Side-chain changes in a minibinder for a pyridoxamine 5'-phosphate oxidase domain protein

The target was a pyridoxamine 5'-phosphate oxidase N-terminal domain-containing protein from Actinomycetota.

Target sequence: MTSTDHPTIPIPTDIRALLDAPNYVHLSTLRADGSPRNQVVWVGLEGDHVLVCTADWSWKAKDMRRDPRVGLSVVDMADPYRMATLKGRVVEKRRDKDCRYMDPISVKYTNLSFPSRGPDRICFVIAIERAVQHTLGFVHNPS

Starting binder: MYTDDELVTMLEEALKNEEALFVDFQEELGLDDDTFFRVVRKFRERNGYAKILESQQGDIPGD

Co-folded model of the target and the binder:
């Protein structure tokens, strides 16, 4: 599933920190007509790959089965002007009936194992092709 | 024309192949999304899996 036209990169240290922490990630996938779909997801890390675990019947899973190209963005919940944007590609799908992969992710965000199991659980392994980090000097003080 | 219970039984049979996906079943039988999701819910209930909740991150189709 890898493409030599889009070499993968190690996740830069500062961006790894954003993804490793329990920040929400905006996942962009492609619909059948090429239009974008955005969803808020949890992520995990495995080496330099990002994990997104979901049901195989979800819309994001259908999109990623059809077209492996994805976008990711993340904002630090503790400092919303610390952010990253990533371009990635699905390189593997894994069964996750017992939440082998989803349970550690769930614990990261909620300190609880994932409440749902079943043969419809799947995980997508996403290799990163490009990653850019920004930290802006604004002070977040909405009235 | 299959009933929902017949479709659930057919899904159970298809999943004896550990490589089969729920969406492969949907595609093979040409099920619309409403029917497919109803069958998935009944499958989970019949087989003792947790009910599908909206709080499950992105697991419910939005389109």
């Amino acid at each position: 599933m890898t493409s030599t036209d889009h070499p993968t990169i190690p996740i830069p240290t500062d961006i790894r920190a954003l993804l490793d922490a329990p920040n929400y990630v905006h996942l962009s996938t492609l619909r059948a007509d090429g239009s974008p779909r955005n969803q808020v997801v949890w992520v995990g890390l495995e080496g330099d790959h990002v994990l997104v675990c979901t049901a195989d019947w979800s819309w994001k899973a259908k999109d990623m089965r059809r077209d492996p190209r994805v976008g990711l963005s993340v904002v630090d919940m503790a400092d919303p002007y610390r952010m990253a944007t990533l371009k990635g590609r699905v390189v593997e799908k894994r069964r996750d009936k017992d939440c082998r992969y989803m349970d550690p992710i769930s614990v990261k965000y909620t300190n609880l194992s994932f409440p749902s199991r079943g043969p419809d659980r799947i995980c997508f392994v996403i290799a990163i092709e490009r990653a850019v980090q920004h930290t802006l000097g604004f002070v977040h003080n909405p009235s | 024309m299959y009933t929902d219970d017949e479709l659930v039984t057919m899904l159970e049979e298809a999943l004896k192949n550990e490589e089969a996906l729920f969406v492969d079943f949907q595609e093979e039988l040409g099920l619309d999304d409403d029917t497919f999701f109803r069958v998935v819910r009944k499958f989970r209930e019949r087989n003792g899996y947790a009910k599908i909740l909206e709080s499950q991150q992105g697991d419910i189709p939005g389109d």

All structures and binding effects here were computed, not measured, and may be mistaken.

The first variant changed the binder's Arg44 to Asp. In the third helix, this arginine had formed a salt bridge with target Asp120 and hydrogen bonds to target Ser116 and the Arg117 backbone. Arg44Asp was predicted to be harmful. No reliable complex emerged, probably because a short, acidic side chain could not donate those bonds and would repel target Asp120.

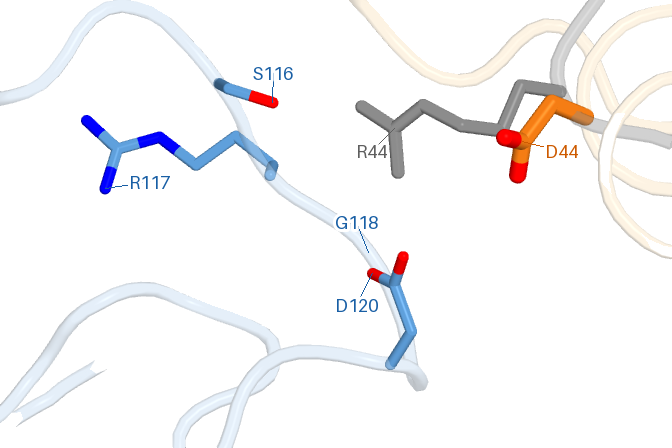
Arg44Asp near target Ser116, Arg117 and Asp120, with the old side chain gray, the new one orange and target residues blue. These views use one predicted model apiece and draw its polar contacts as dashes; some don't hold up in repeat predictions, and the text doesn't count them.

Gln57Leu altered the binder's C-terminal tail, where the glutamine lay against target Trp42. The change was predicted to be harmless but was not kept. Leucine found no lasting partner, suggesting that the original contact contributed little.

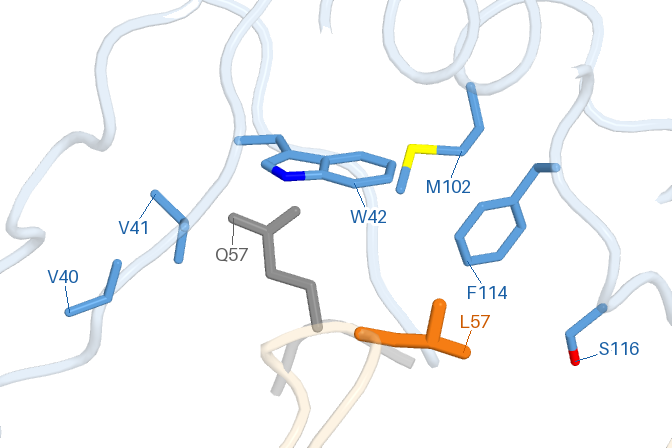
Gln57Leu near target Val40, Val41 and Trp42.

Leu21Gln, Asp33Ser and Gln56Ser came together. The binder's Leu21 had rested on target Asp56 and Arg65, its Asp33 touched target Trp59 and paired with target Lys62, and its Gln56 had no stable partner. The result was a predicted loss. The binder's placement became uncertain; less nonpolar packing or the missing charge pair could have been responsible.

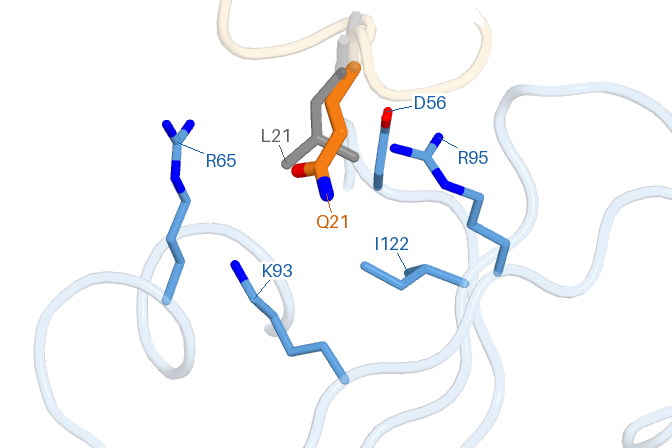
Leu21Gln near target Asp56, Arg65 and Arg95.

Arg44Tyr put an aromatic ring in place of the arginine that bonded to target Ser116, Arg117 and Asp120. This was predicted to be harmful, and no dependable binding mode was found. Since tyrosine fared poorly as well as aspartate, the site probably needed arginine's positive charge and hydrogen-bond donors more than bulk.

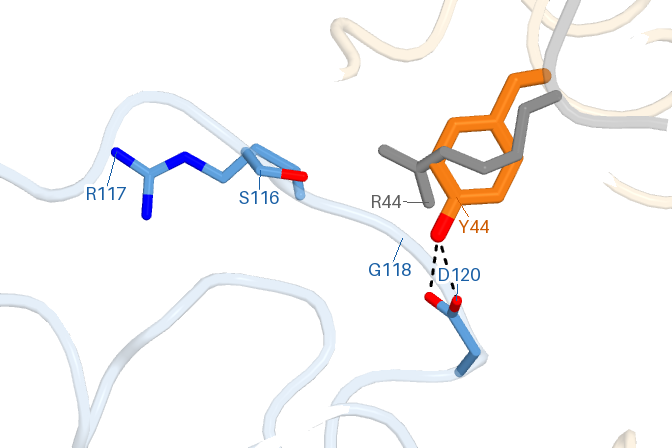
Arg44Tyr near target Ser116, Arg117 and Asp120.

The next variant combined Leu21Lys, Arg44Lys and Pro61His, replacing the leucine on target Asp56 and Arg65, the arginine paired with target Asp120, and an unengaged tail proline. A loss was predicted, with the docking left unresolved. Lysine preserved the charge at binder position 44 but lacked arginine's branched bonding group, although either companion change could also have been the cause.

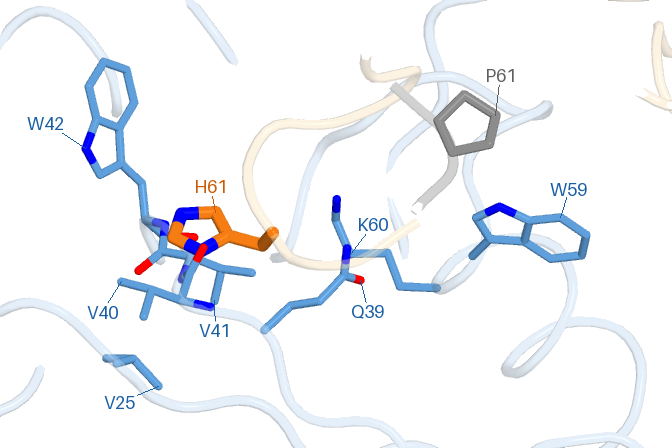
Pro61His near target Gln39, Val40 and Trp42, with the variant laid onto the earlier design's pose.

Leu21Arg, Phe22His and Phe36Tyr made three nonpolar binder residues more polar. Leu21 had touched target Asp56 and Arg65, Phe22 lay among target Asp56, Trp57, Pro119 and Asp120, and Phe36 met target Trp57. The combination was predicted to be harmful. It gave no trustworthy pose, perhaps because polar groups were costly to bury there.

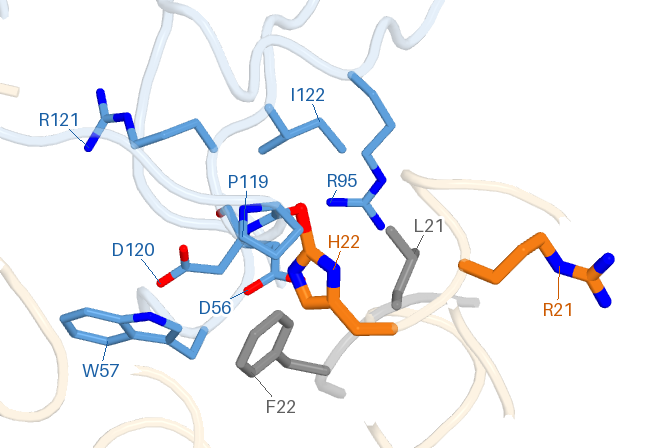
Phe22His and Leu21Arg near target Asp56, Trp57, Arg95 and Pro119.

Gly62Phe added a ring near the binder's C-terminus, where glycine had made no persistent contact. It brought a large predicted gain and became the current lead. The phenylalanine settled against target Tyr24, Val40, Val41 and Trp42, with a backbone hydrogen bond to that Val40. Binder Gly58, Ile60 and Pro61 gained contacts with target Trp59, Lys60 and Gln39 respectively, while binder Asp59 lost its bond to target Thr54. Covering the hydrophobic patch probably anchored a loose tail.

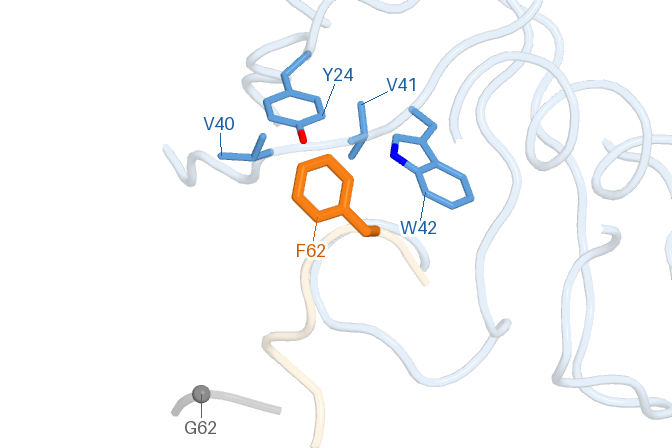
Gly62Phe near target Tyr24, Val40, Val41 and Trp42, with the old binder laid onto the new pose.

Ile60Met replaced a tail residue that touched target Trp57 and bonded through its backbone to target Lys60. Predicted to be helpful, it became the current lead. Methionine kept only the backbone bond, but neighboring binder Asp59 gained hydrogen bonds to the backbone of target Trp59 and Lys60. Some packing by binder residues 21 to 23 disappeared. An unbranched side chain may have let the tail settle more comfortably.

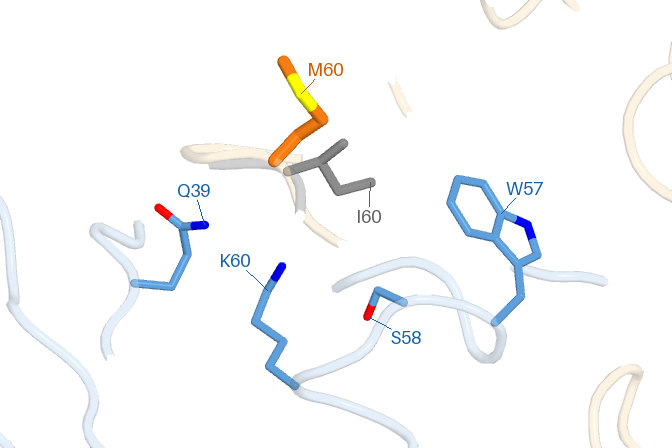
Ile60Met near target Gln39, Trp57 and Lys60.

Leu21Gln, Ala50Leu and Gln57His followed. In the current lead, binder Leu21 lay against target Arg95 and Ile122, binder Ala50 touched target Ser116, and binder Gln57 grazed target Trp59. A large loss was predicted. The new glutamine bonded to target Arg65, the leucine reached target Pro115, and the histidine's backbone bonded to target Trp59. These additions apparently could not offset the lost packing at binder position 21 and the loss of binder Asp59's hold on target Trp59 and Lys60.

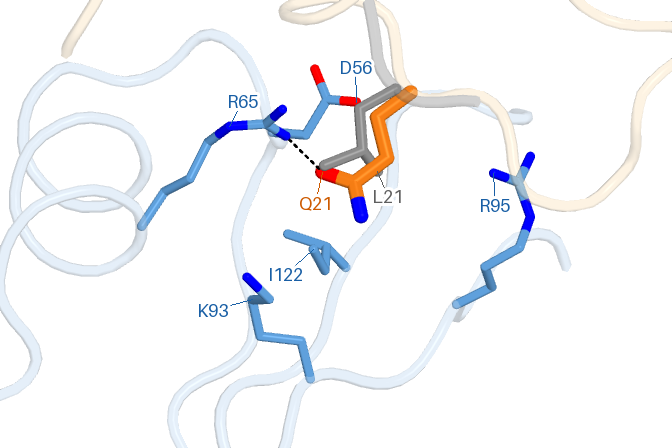
Leu21Gln near target Arg65, Arg95 and Ile122.

Another variant carried Phe22Tyr, Tyr49Phe and Gln56Asn. Binder Phe22 had sat against target Asp56, Pro119 and Asp120, binder Tyr49 covered target residues 117 to 119, and binder Gln56 brushed target Trp57. The set was predicted to be very harmful, leaving no credible arrangement of the complex. A hydroxyl may have fitted poorly at binder position 22 or been needed at 49, but these effects were not separated.

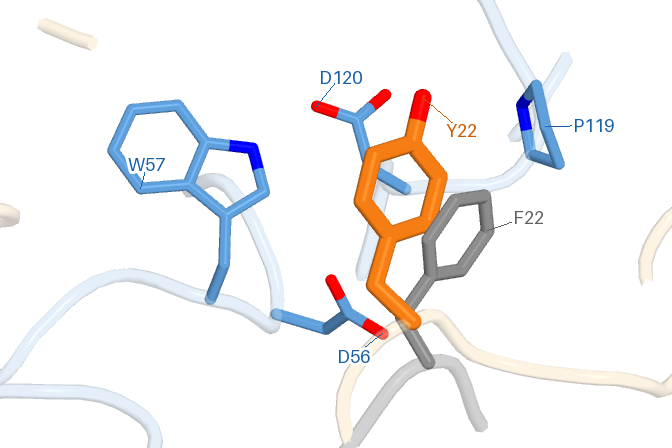
Phe22Tyr near target Asp56, Trp57, Pro119 and Asp120.

Val23Thr exchanged a methyl for a hydroxyl in the binder's second helix, where valine leaned on target Lys62 and Arg65. The outcome was a predicted loss. Threonine hydrogen-bonded to target Arg65 and some packing appeared elsewhere, but binder Asp59 let go of target Trp59 and Lys60. The contacts did not explain this distant effect.

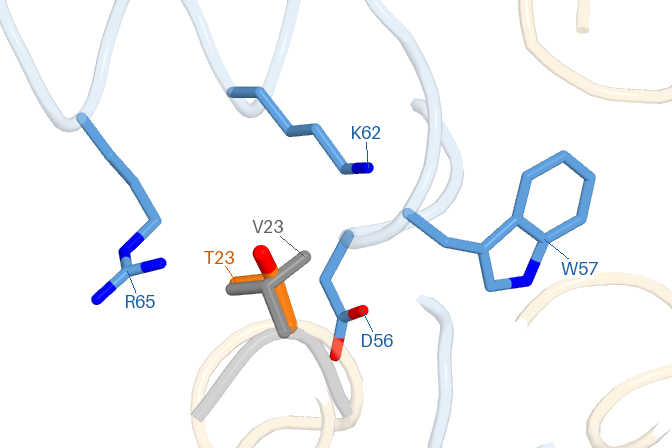
Val23Thr near target Asp56, Lys62 and Arg65.

Leu21Thr, Val23Asp and Gly58Asp replaced the leucine on target Arg95 and Ile122, the valine on target Lys62 and Arg65, and a glycine whose backbone bonded to target Trp59. Together they gave a large predicted loss. Binder Thr21 made only glancing contact, and binder Asp58 bonded to target Gln39 instead. Binder Asp23 formed a salt bridge with target Arg65, but binder Asp24 and Glu27 lost theirs, so the added charge may merely have displaced existing partners.

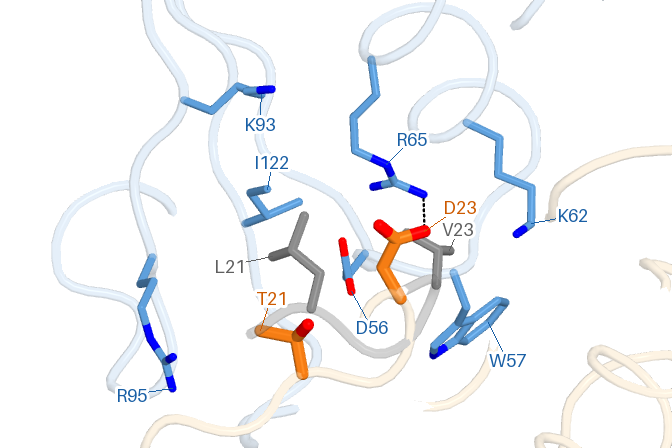
Val23Asp and Leu21Thr near target Lys62, Arg65, Arg95 and Ile122.

Val23Thr was then joined by Leu53Ser and Gln57Pro. The valine had touched target Lys62 and Arg65, the leucine had no regular partner, and the glutamine skimmed target Trp59. This variant was predicted to be helpful and became the current lead. Binder Thr23 touched target Lys62 and bonded through its backbone to target Asp56, Ser53 stayed free, and binder Pro57 packed against target Trp57. Salt bridges from binder Glu27 and Asp33 were lost. Because Val23Thr alone had been unfavorable, the gain probably depended on its companions, perhaps through proline stiffening the tail.

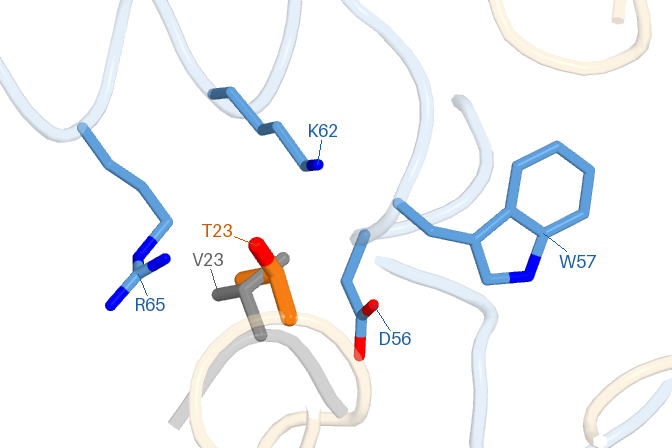
Val23Thr near target Asp56, Trp57 and Lys62.

Thr23Val, Met60Glu and Asp63Gln came next. Binder Thr23 had contacted target Asp56 and Lys62, and binder Met60 bonded to target Lys60. The binder's terminal Asp63 formed a salt bridge with that lysine and hydrogen bonds to target Thr54 and Arg121. The prediction was a large loss. Valine packed on target Trp57, Lys62 and Arg65, but glutamate hardly reached target Lys60, and glutamine made only a backbone bond to target Thr54. Binder Pro57 and Pro61 also lost packing, suggesting a loosened tail.

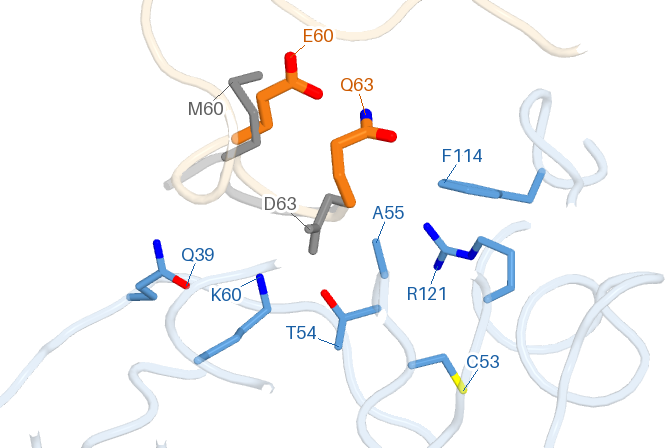
Asp63Gln and Met60Glu near target Thr54, Lys60 and Arg121.

Glu45Arg reversed a charge in the binder's third helix, at a position without steady target contact. It was predicted to be harmless and was set aside. The arginine also found no partner, which probably explained the indifference.

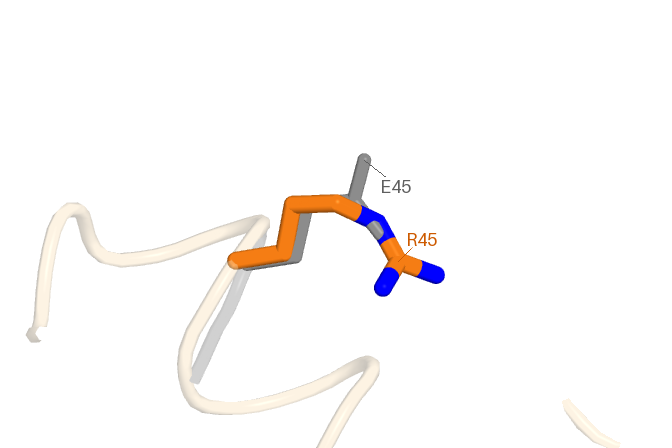
Glu45Arg, with no target residue close enough to draw.

Ala14Phe enlarged a residue in the binder's first helix that lay clear of the target. Neither gain nor loss was predicted, and the current lead stayed. The ring remained out of contact, apparently with no target surface to cover.

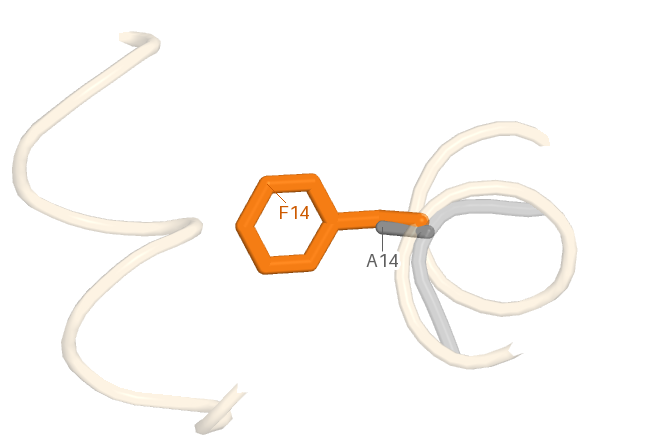
Ala14Phe, with no target residue near enough to show.

Thr23Val, Asp34Glu and Val40Ile were tried together. Binder Thr23 had met target Asp56 and Lys62, binder Asp34 was unengaged, and binder Val40 touched target Trp57. The trio was predicted to be harmless and was not adopted. Valine again packed on target Trp57, Lys62 and Arg65, glutamate stayed free, and isoleucine kept the tryptophan contact. This tolerance of valine suggested that the earlier large loss had come from Met60Glu, Asp63Gln or both.

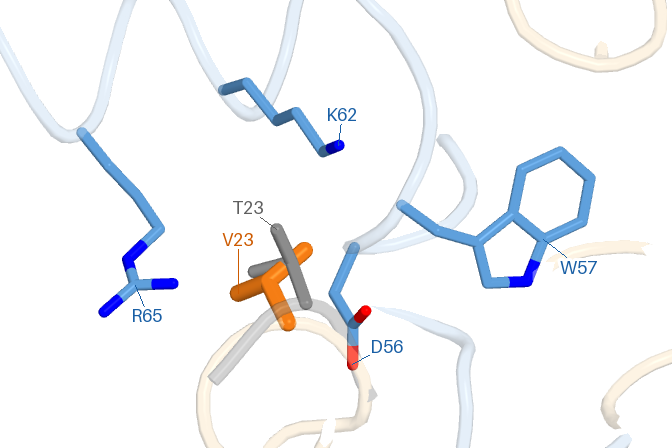
Thr23Val near target Trp57, Lys62 and Arg65.

Glu19Ala shortened a binder loop residue that only brushed target Arg95. Predicted binding was essentially unchanged, so the current lead remained. Alanine bonded to that arginine through its backbone, implying that the acidic side chain was dispensable.

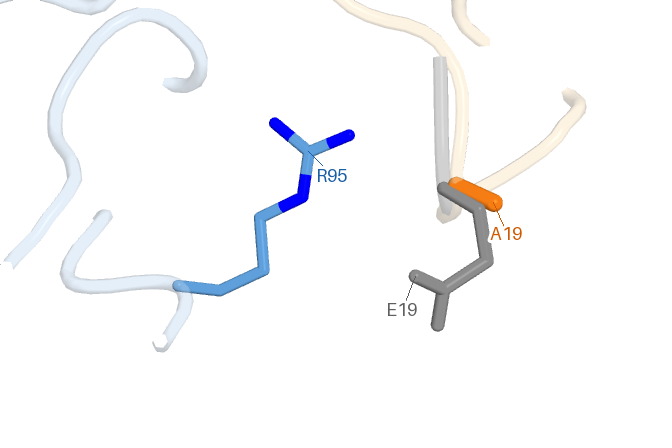
Glu19Ala beside target Arg95.

The best design overall carried Gly62Phe, Ile60Met, Val23Thr, Leu53Ser and Gln57Pro. It showed a large predicted gain over the start, with a confidently modelled interface.

Final binder: MYTDDELVTMLEEALKNEEALFTDFQEELGLDDDTFFRVVRKFRERNGYAKISESQPGDMPFD

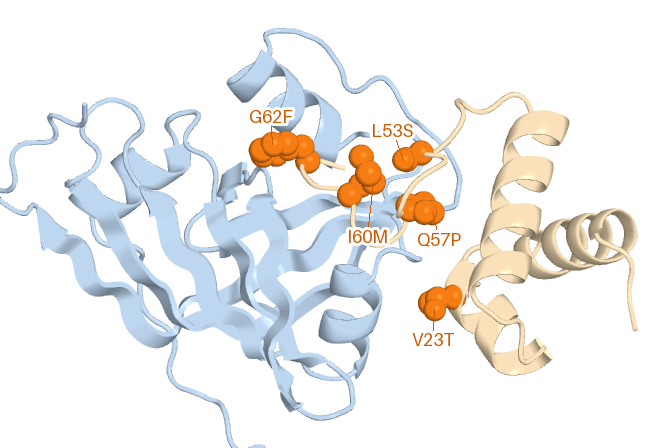
The final complex, with the target pale blue, the binder pale orange and side chains that differ from the start as orange spheres.

For this target, the predictions favored an aromatic ring at binder position 62, covering target Tyr24, Val40, Val41 and Trp42, and arginine at binder position 44, facing target Ser116, Arg117 and Asp120. Methionine was preferred to isoleucine at binder position 60. Evidence from combined changes also supported aspartate at binder position 63 beside target Lys60, proline at 57, glycine at 58 and leucine at 21. The modelled core placed binder Phe22, Phe36, Phe37, Val40 and Ile52 around target Trp57, with binder Phe22, Phe43 and Tyr49 on target Pro119. Binder position 23 accepted valine or threonine, depending on the accompanying changes.

The predictions argued against replacing binder Arg44 and, less directly, against polar substitutions at binder positions 21 and 22 or new acids at 23, 58 and 60. Added bulk or charge offered no predicted benefit where it found no target surface to meet.